User: The target is the antitoxin SocA-like Panacea domain-containing protein from Moraxella.

Target sequence: MSNNMLSATAVANTFISHGAKDGKQFTPMQLLKLTYIAHGWSLAFLDEPLMDDDIEAWKYGPVIPNLYKAIRHYRGNPVTTPIMLLNGEKDNATEDQSKVIEFVYRRYGHLDGISLSALTHQANTPWHEFFNEITWGRKIPDAIIAKHYKEKLEELKKKHGWE

Starting minibinder sequence: QEETEEEREEREEIEEKKEDEEDMKKMLGVSSPSEFDKVNVDPDDDLDEETLKAAARILRRAGLLPDKYQ

Predicted complex (target, then binder):
Amino acid sequence: MSNNMLSATAVANTFISHGAKDGKQFTPMQLLKLTYIAHGWSLAFLDEPLMDDDIEAWKYGPVIPNLYKAIRHYRGNPVTTPIMLLNGEKDNATEDQSKVIEFVYRRYGHLDGISLSALTHQANTPWHEFFNEITWGRKIPDAIIAKHYKEKLEELKKKHGWE
Amino acid sequence: QEETEEEREEREEIEEKKEDEEDMKKMLGVSSPSEFDKVNVDPDDDLDEETLKAAARILRRAGLLPDKYQ
Repeated sequence: MSNNMLSATAVANTFISHGAKDGKQFTPMQLLKLTYIAHGWSLAFLDEPLMDDDIEAWKYGPVIPNLYKAIRHYRGNPVTTPIMLLNGEKDNATEDQSKVIEFVYRRYGHLDGISLSALTHQANTPWHEFFNEITWGRKIPDAIIAKHYKEKLEELKKKHGWE
Repeated sequence: QEETEEEREEREEIEEKKEDEEDMKKMLGVSSPSEFDKVNVDPDDDLDEETLKAAARILRRAGLLPDKYQ
């Protein structure tokens, strides 16, 4: 049976919804990186991909091209309305998926676009491990993303004395 | 001589990605990726209580944390 996967647009809309409740808005770069981070934590927490959209390795970090294309017209301005879902895009998050997105919102949602970009671009990240002149523009394998976020999960468990 | 339709589509896709990449550079306000080295980000600061509860709940449902942890 296939995992329940969302479109990247639906994940971004969930962040927009969380932000709206707190009087906070997100730029396209924030949404792009938060959505990528949520996918990574889904692989760690649930051992399941969150979204079925490709995540590609570009010069300035991981990019979800389908999401970027849907929101790039905002440029550096906040995305103020829900992003329209295309035919076939899925928006039915499970309770567990919704909790993962909430965790990411709470932990990362205060960071601006440059901080989120640096976080996902720097040394010891999936992008940094995967990216070179040959892999530019290629899909980052979920396995590399999962390895990184599973390591982060183990660090969190150890820090709080969890088994 | 003349490129195939597949070759033209690939070239156009690459060009579009290059344009999008340049737009990202402008949105970020950086001149190169090396400027990310100047950004100090520490998302590993202590989690607040609500965030810890959310993480613990997810782990309990996955069978990775005993129910006794709140």

Advisor: All structures and binding effects discussed here are computed; none are measured.

User: What happens when the binder takes E to K at position 16 and K to R at position 25? E16 forms a salt bridge with target R72, and K25 rests on target Y60.

Advisor: Predicted binding is essentially unchanged, so the parent sequence stays. K16 has no steady partner, while R25 still rests on Y60. The bridge to R72 appears dispensable.

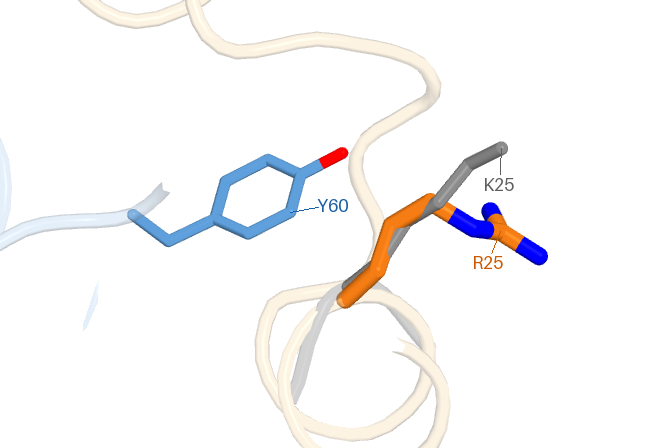
K to R at position 25 beside target Y60, with the old side chain gray, the new one orange and target residues blue. The close-ups each come from a single predicted structure, whose polar contacts are dashed; some don't hold up in repeat predictions, and the text doesn't count them.

User: What about S to M at position 32 and F to Y at position 36? S32 grazes target Y60; F36 lies against target Y60, I114, S117, A118 and H121.

Advisor: This candidate is expected to hurt, and is set aside. M32 still only grazes Y60. Y36 hydrogen-bonds to the Y60 backbone but leaves I114. Its hydroxyl may fit this largely nonpolar site poorly, though either substitution could be responsible.

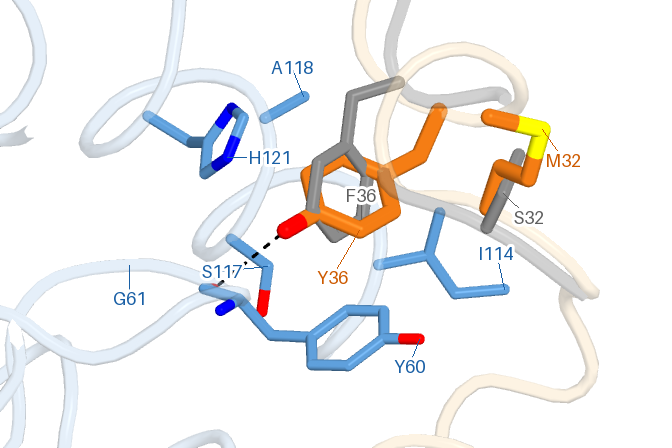
F to Y at position 36 and S to M at position 32, with target Y60, I114 and H121.

User: Consider R to I at position 8 and A to I at position 54. Neither old residue touches the target steadily.

Advisor: The pair is predicted to strengthen binding and becomes the parent sequence. I8 makes no lasting contact, but I54, on the binder's third helix, reaches target K99, E102, F103 and R106. The likely gain is a larger hydrophobic side chain covering the F103 ring and the carbon stems of its charged neighbors.

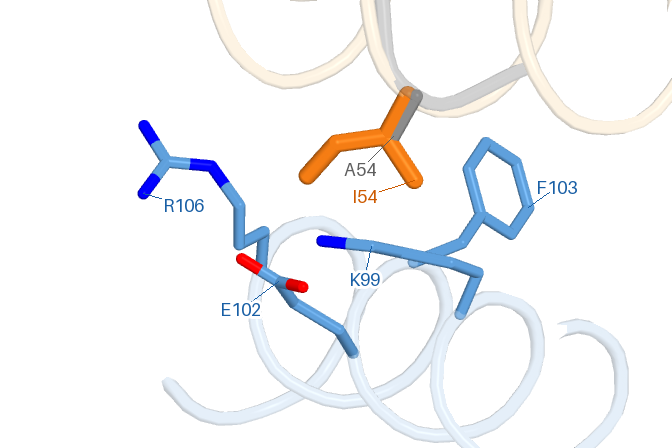
A to I at position 54, with target K99, E102, F103 and R106.

User: And K to R at position 53 with P to S at position 66? K53 has no stable target contact; P66 sits against target W162 and E163.

Advisor: Little difference is expected, and neither is kept. Both new residues lack a steady partner, suggesting that the proline's contacts near the binder's tail contribute little.

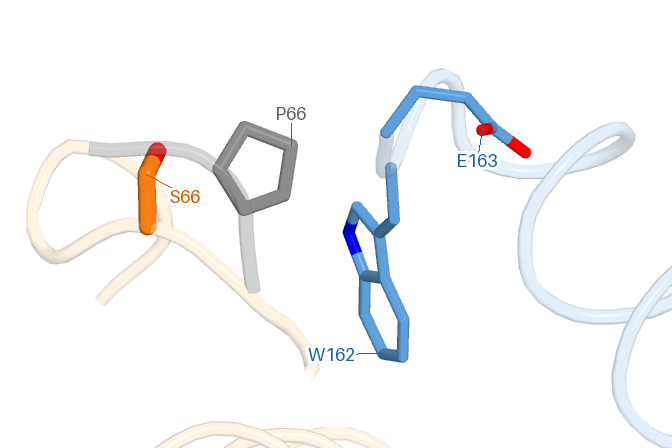
P to S at position 66, with target W162 and E163.

User: How do M to I at position 24 and P to D at position 43 fare? M24 touches target W58, V63 and Y68, and P43, in a loop, touches target Y108 and L119.

Advisor: They are expected to help, and both enter the parent sequence. I24 trades V63 for target M29. D43 keeps the proline's contacts, adds salt bridges to target R107 and K152, and hydrogen-bonds to Y108. An acid plausibly suits this basic patch, although the isoleucine may share the credit.

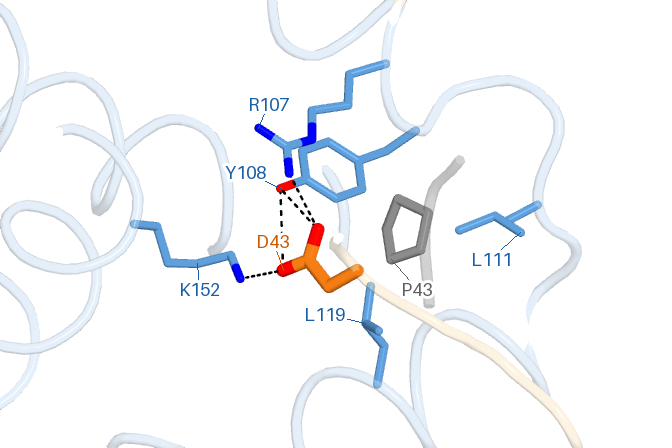
P to D at position 43, with target R107, Y108, L119 and K152.

User: Take K to F at position 18 and E to Y at position 21. K18 leans on target W136. E21 lies against target W58, K59 and Y60, hydrogen-bonding to W136 and the K59 backbone.

Advisor: The prediction is weaker binding, so the parent sequence stands. F18 loses W136, and Y21 only brushes the loop from W58 to Y60. The ring probably cannot replace the glutamate's hydrogen bonds.

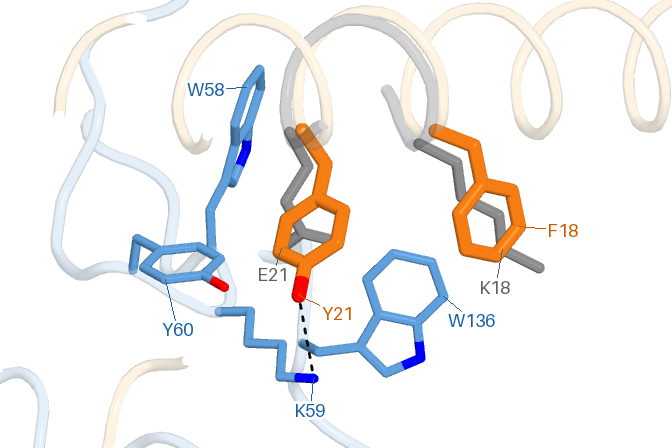
E to Y at position 21 and K to F at position 18, with target W58, K59, Y60 and W136.

User: What of I to V at position 24 and I to E at position 58? I24 contacts target M29, W58 and Y68; I58 contacts target F45, K99 and V100.

Advisor: These are predicted to weaken binding and are dropped. V24 keeps the same partners. E58 loses V100 and approaches target D96, so a charge in a hydrophobic site, next to another acid, is the likelier problem.

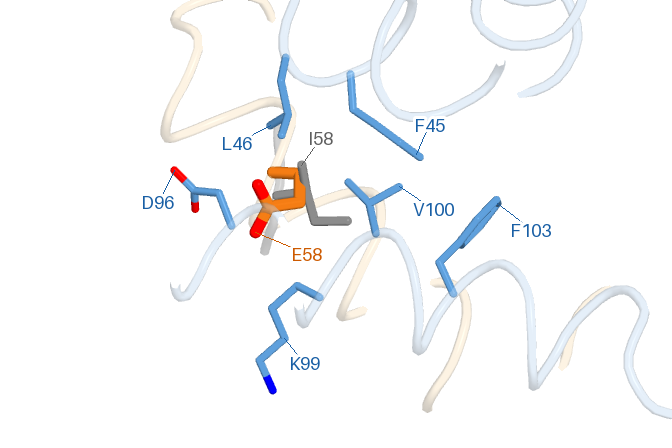
I to E at position 58, with target F45, D96, K99 and V100.

User: Suppose we make E to A at position 16 and A to Q at position 62. E16 pairs with target R72, and A62 just reaches target F45.

Advisor: Expected binding stays level, and the parent sequence is retained. A16 gives up the salt bridge, while Q62 touches target L46 and hydrogen-bonds to target D96. These effects may be small, or may cancel.

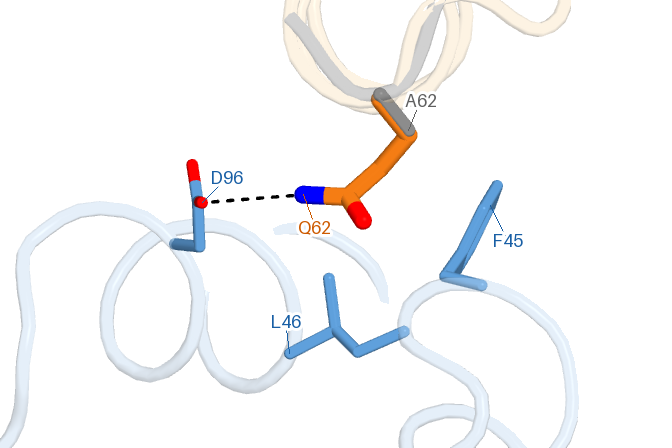
A to Q at position 62, with target F45, L46 and D96.

User: How about S to L at position 32 and P to I at position 66? S32 skims target Y60, and P66 meets target W162 and E163.

Advisor: The candidate is expected to hurt and goes no further. L32 still skims Y60, and I66 has no steady contact. Serine at 66 lost the same contacts with no apparent penalty, so the contacts leave this result unexplained.

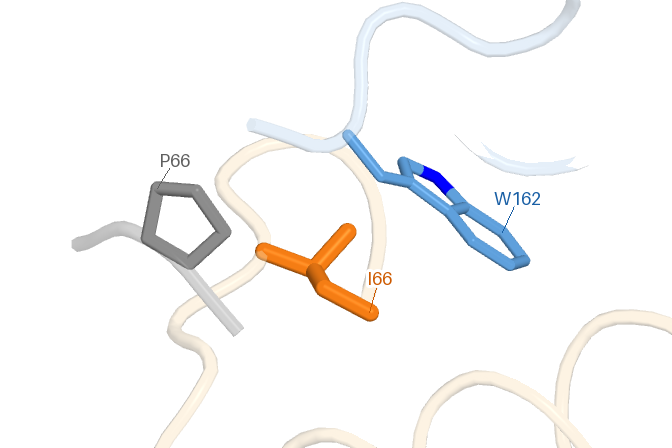
P to I at position 66 near target W162, with the old binder laid onto the new pose.

User: What follows from E to F at position 21 and L to N at position 28? E21 hydrogen-bonds to target K59 and W136; L28 nestles against target M29, I114 and S117.

Advisor: Binding is predicted to weaken sharply, and both are discarded. F21 touches only target W58. N28 hydrogen-bonds to S117 but leaves I114, and binder K17 and K18 lose W136. Removing a polar anchor and hydrophobic packing together probably loosens the first helix.

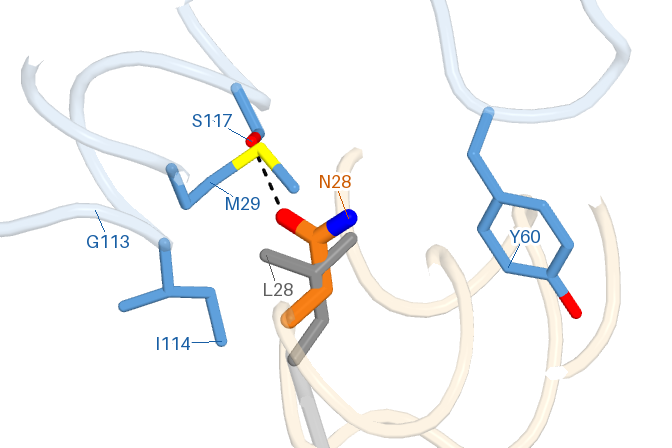
L to N at position 28, with target M29, I114 and S117.

User: And E to K at position 21 with D to N at position 45? E21 holds target W136 and the K59 backbone, while D45 scarcely reaches target K159.

Advisor: A large loss of binding is predicted, so the parent sequence remains. N45 hydrogen-bonds to target R107 and touches target L156, but K21 forfeits the glutamate's hydrogen bonds and puts positive charge near K59. Losing those bonds is common to the tyrosine, phenylalanine and lysine candidates, which points to E21 as an anchor.

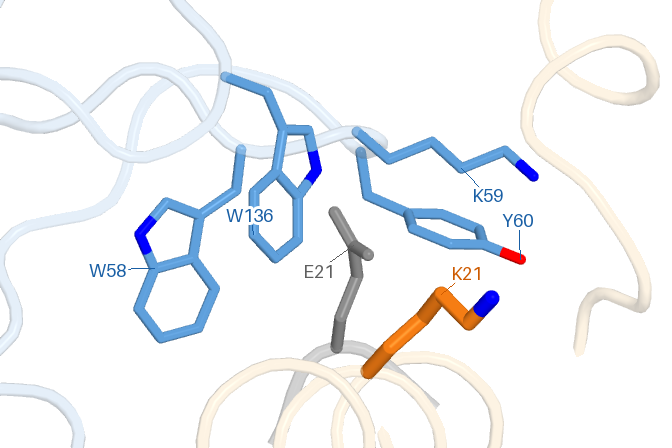
E to K at position 21, with target W58, K59, Y60 and W136.

User: Consider E to L at position 16 and P to G at position 33. E16 bridges to target R72; P33, in the second helix, rests on target K59 and Y60.

Advisor: This is expected to hurt badly, and neither is adopted. L16 has no steady contact, and G33 hardly touches Y60. Since lysine and alanine at 16 seemed tolerated, glycine is the likelier cause: it removes both the proline's packing and its backbone rigidity.

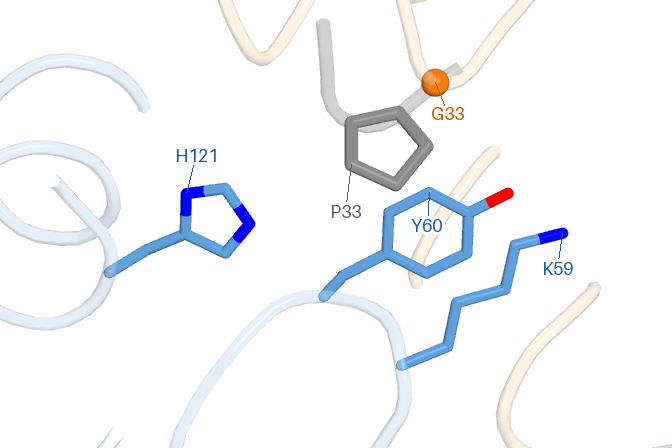
P to G at position 33, with target K59, Y60 and H121.

User: What about M to Q at position 27 and F to L at position 36? M27 touches target M29, Y68 and R75; F36 touches target Y60, I114, S117, A118 and H121.

Advisor: Together they are predicted to strengthen binding, giving a new parent sequence. Q27 hydrogen-bonds to Y68 and reaches target G76. L36 keeps Y60, S117 and H121, while binder L28 gains Y60 and binder D37 hydrogen-bonds to H121. The smaller leucine may let its neighbors settle closer, but the two substitutions' effects cannot be separated.

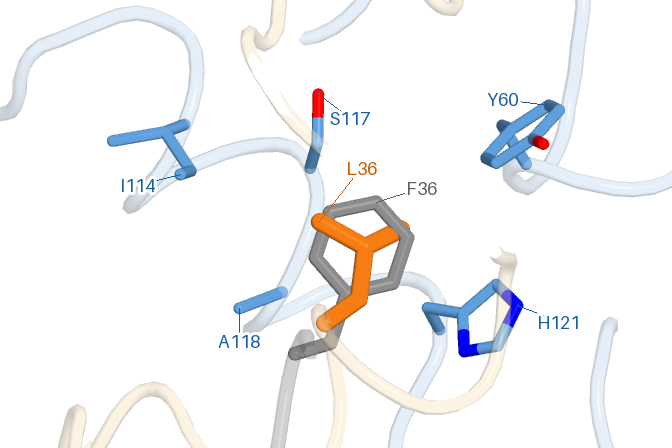
F to L at position 36, with target Y60, I114, S117, A118 and H121.

User: How do D to T at position 20 and D to W at position 43 compare? D20 lies on target W58 and Y68 and pairs with target R72. D43 pairs with target R107 and K152 and hydrogen-bonds to target Y108.

Advisor: Weaker binding is expected, so both aspartates stay. T20 retains the aromatic contacts, and W43 spreads over target R107, Y108, L111 and L119, but the salt bridges disappear at both positions. Added bulk apparently fails to make up for lost charge pairing.

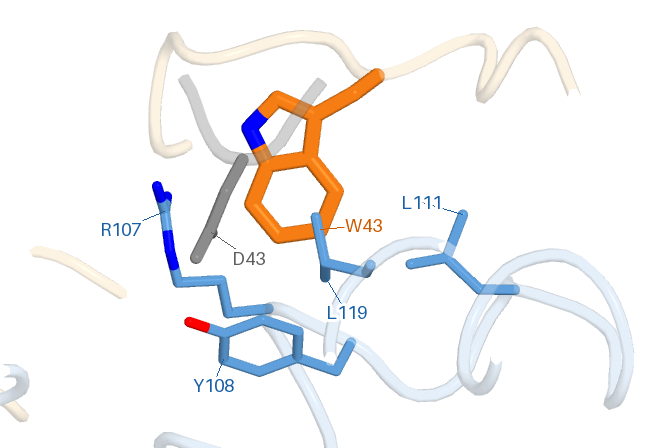
D to W at position 43 near target R107, Y108, L111 and L119, with the old binder laid onto the new pose.

User: Take P to L at position 33 and I to Q at position 58. P33 contacts target K59 and Y60; I58 contacts target F45, K99 and V100.

Advisor: The pair is predicted to weaken binding and is passed over. L33 adds target H121 but lacks proline's rigidity. Q58 loses V100, as glutamate did, suggesting that even an uncharged polar group suits this site poorly. Either could account for the decline.

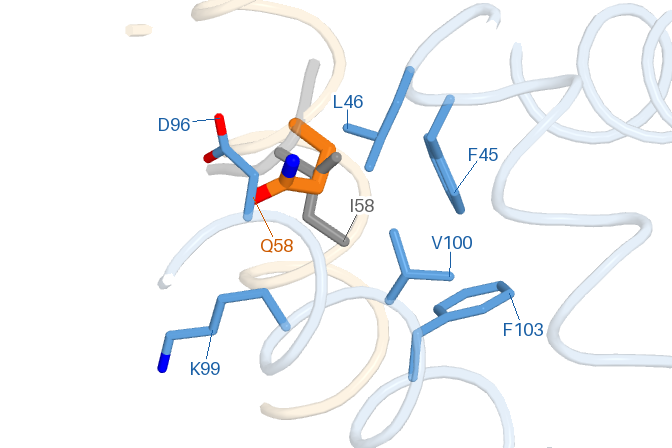
I to Q at position 58, with target F45, K99 and V100.

User: What happens with K to N at position 17 and Q to L at position 27? K17 pairs with target E56, touches target W58 and W136, and hydrogen-bonds to the target G137 backbone. Q27 meets target M29, R75 and G76 and hydrogen-bonds to target Y68.

Advisor: No clear change is predicted, and the parent sequence holds. N17 keeps only the tryptophans, and L27 only R75. The lost polar bonds seem to add little, perhaps because water competes for them.

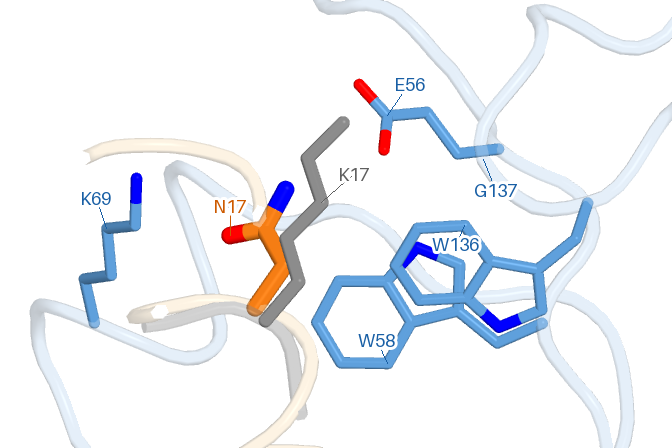
K to N at position 17, with target E56, W58, W136 and G137.

User: And I to V at position 24 with L to Y at position 28? I24 touches target M29, W58 and Y68; L28 touches target M29, Y60, I114 and S117.

Advisor: They are expected to hurt and are not carried forward. V24 loses W58. Y28 adds target G113, but binder Q27 loses its hydrogen bond to Y68. Valine may be too short, or tyrosine bulky enough to shift the helix.

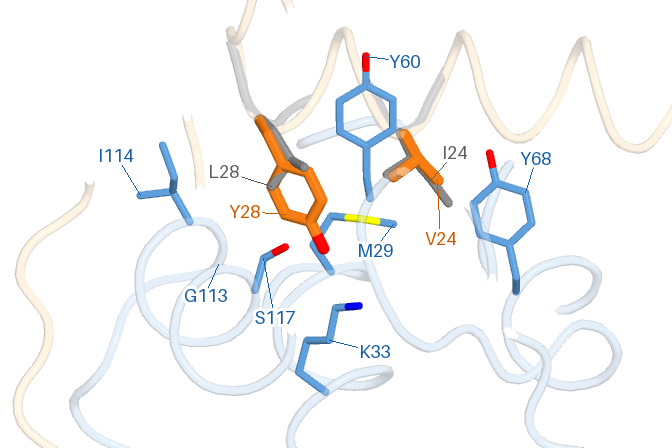
L to Y at position 28 and I to V at position 24, with target M29, Y60, Y68 and I114.

User: What of I to M at position 14 and K to Y at position 17? I14 rests on target W136; K17 engages target E56, W58, W136 and G137.

Advisor: This candidate is predicted to weaken binding, leaving the parent sequence in place. M14 keeps W136. Y17 gives up E56 and G137 and reaches target K59 and Y60, while binder K18 loses W136 and binder D20 loses W58. Asparagine shed the same polar bonds without evident cost, so crowding by the ring is a more plausible explanation.

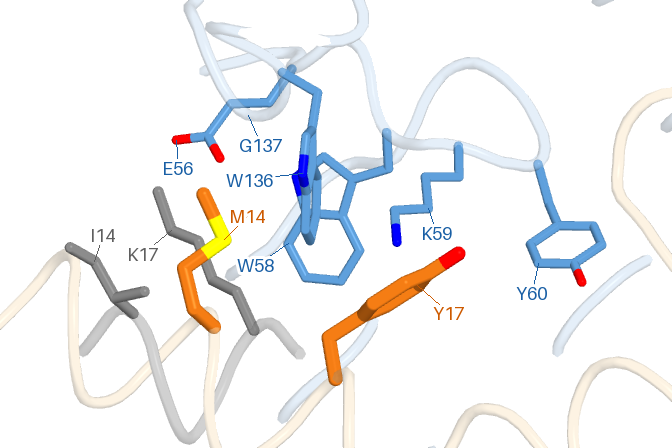
K to Y at position 17 and I to M at position 14, with target E56, W58, Y60 and W136.

User: Which design is best overall?

Advisor: The current parent sequence, which is predicted to bind far more strongly than the start. It carries the substitutions that give I8, I24, Q27, L36, D43 and I54.

Final sequence: QEETEEEIEEREEIEEKKEDEEDIKKQLGVSSPSELDKVNVDDDDDLDEETLKIAARILRRAGLLPDKYQ

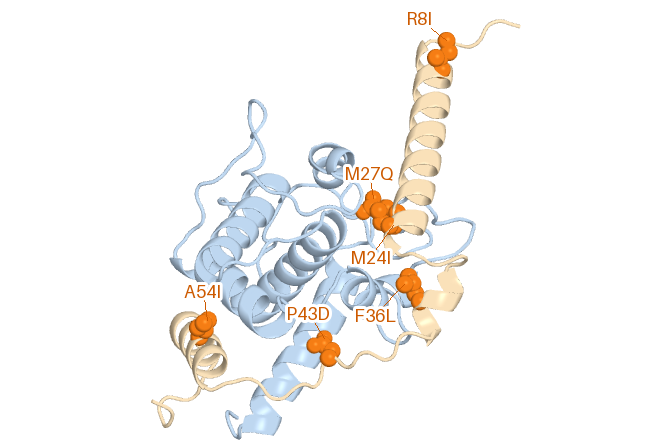
The final complex, with the target pale blue, the binder pale orange and side chains that differ from the start as orange spheres.

User: What does this target want from a binder?

Advisor: Substitutions came in pairs, so individual preferences are inferred. Around target M29, W58, Y60 and W136, the predictions favor binder E21 for hydrogen bonding, medium-sized aliphatic residues at 24, 28 and 36, and rigid proline at 33. In the binder's central loop, they favor aspartate at 43, facing target R107, Y108 and K152. On the third helix, they favor isoleucine at 54 and 58, against target F103, F45 and V100. Binder L52, A55 and L59 also cover target W162, though they are never varied.

Binder positions 16, 25, 27, 53 and 62 appear more forgiving. The predictions argue against aromatic or positive residues at 21, glycine at 33 and polar residues at 58. Less firmly, they disfavor valine at 24, asparagine at 28, large hydrophobic residues at 32, tyrosine at 17, 28 or 36, and trading the acids at 20 and 43 for neutral side chains.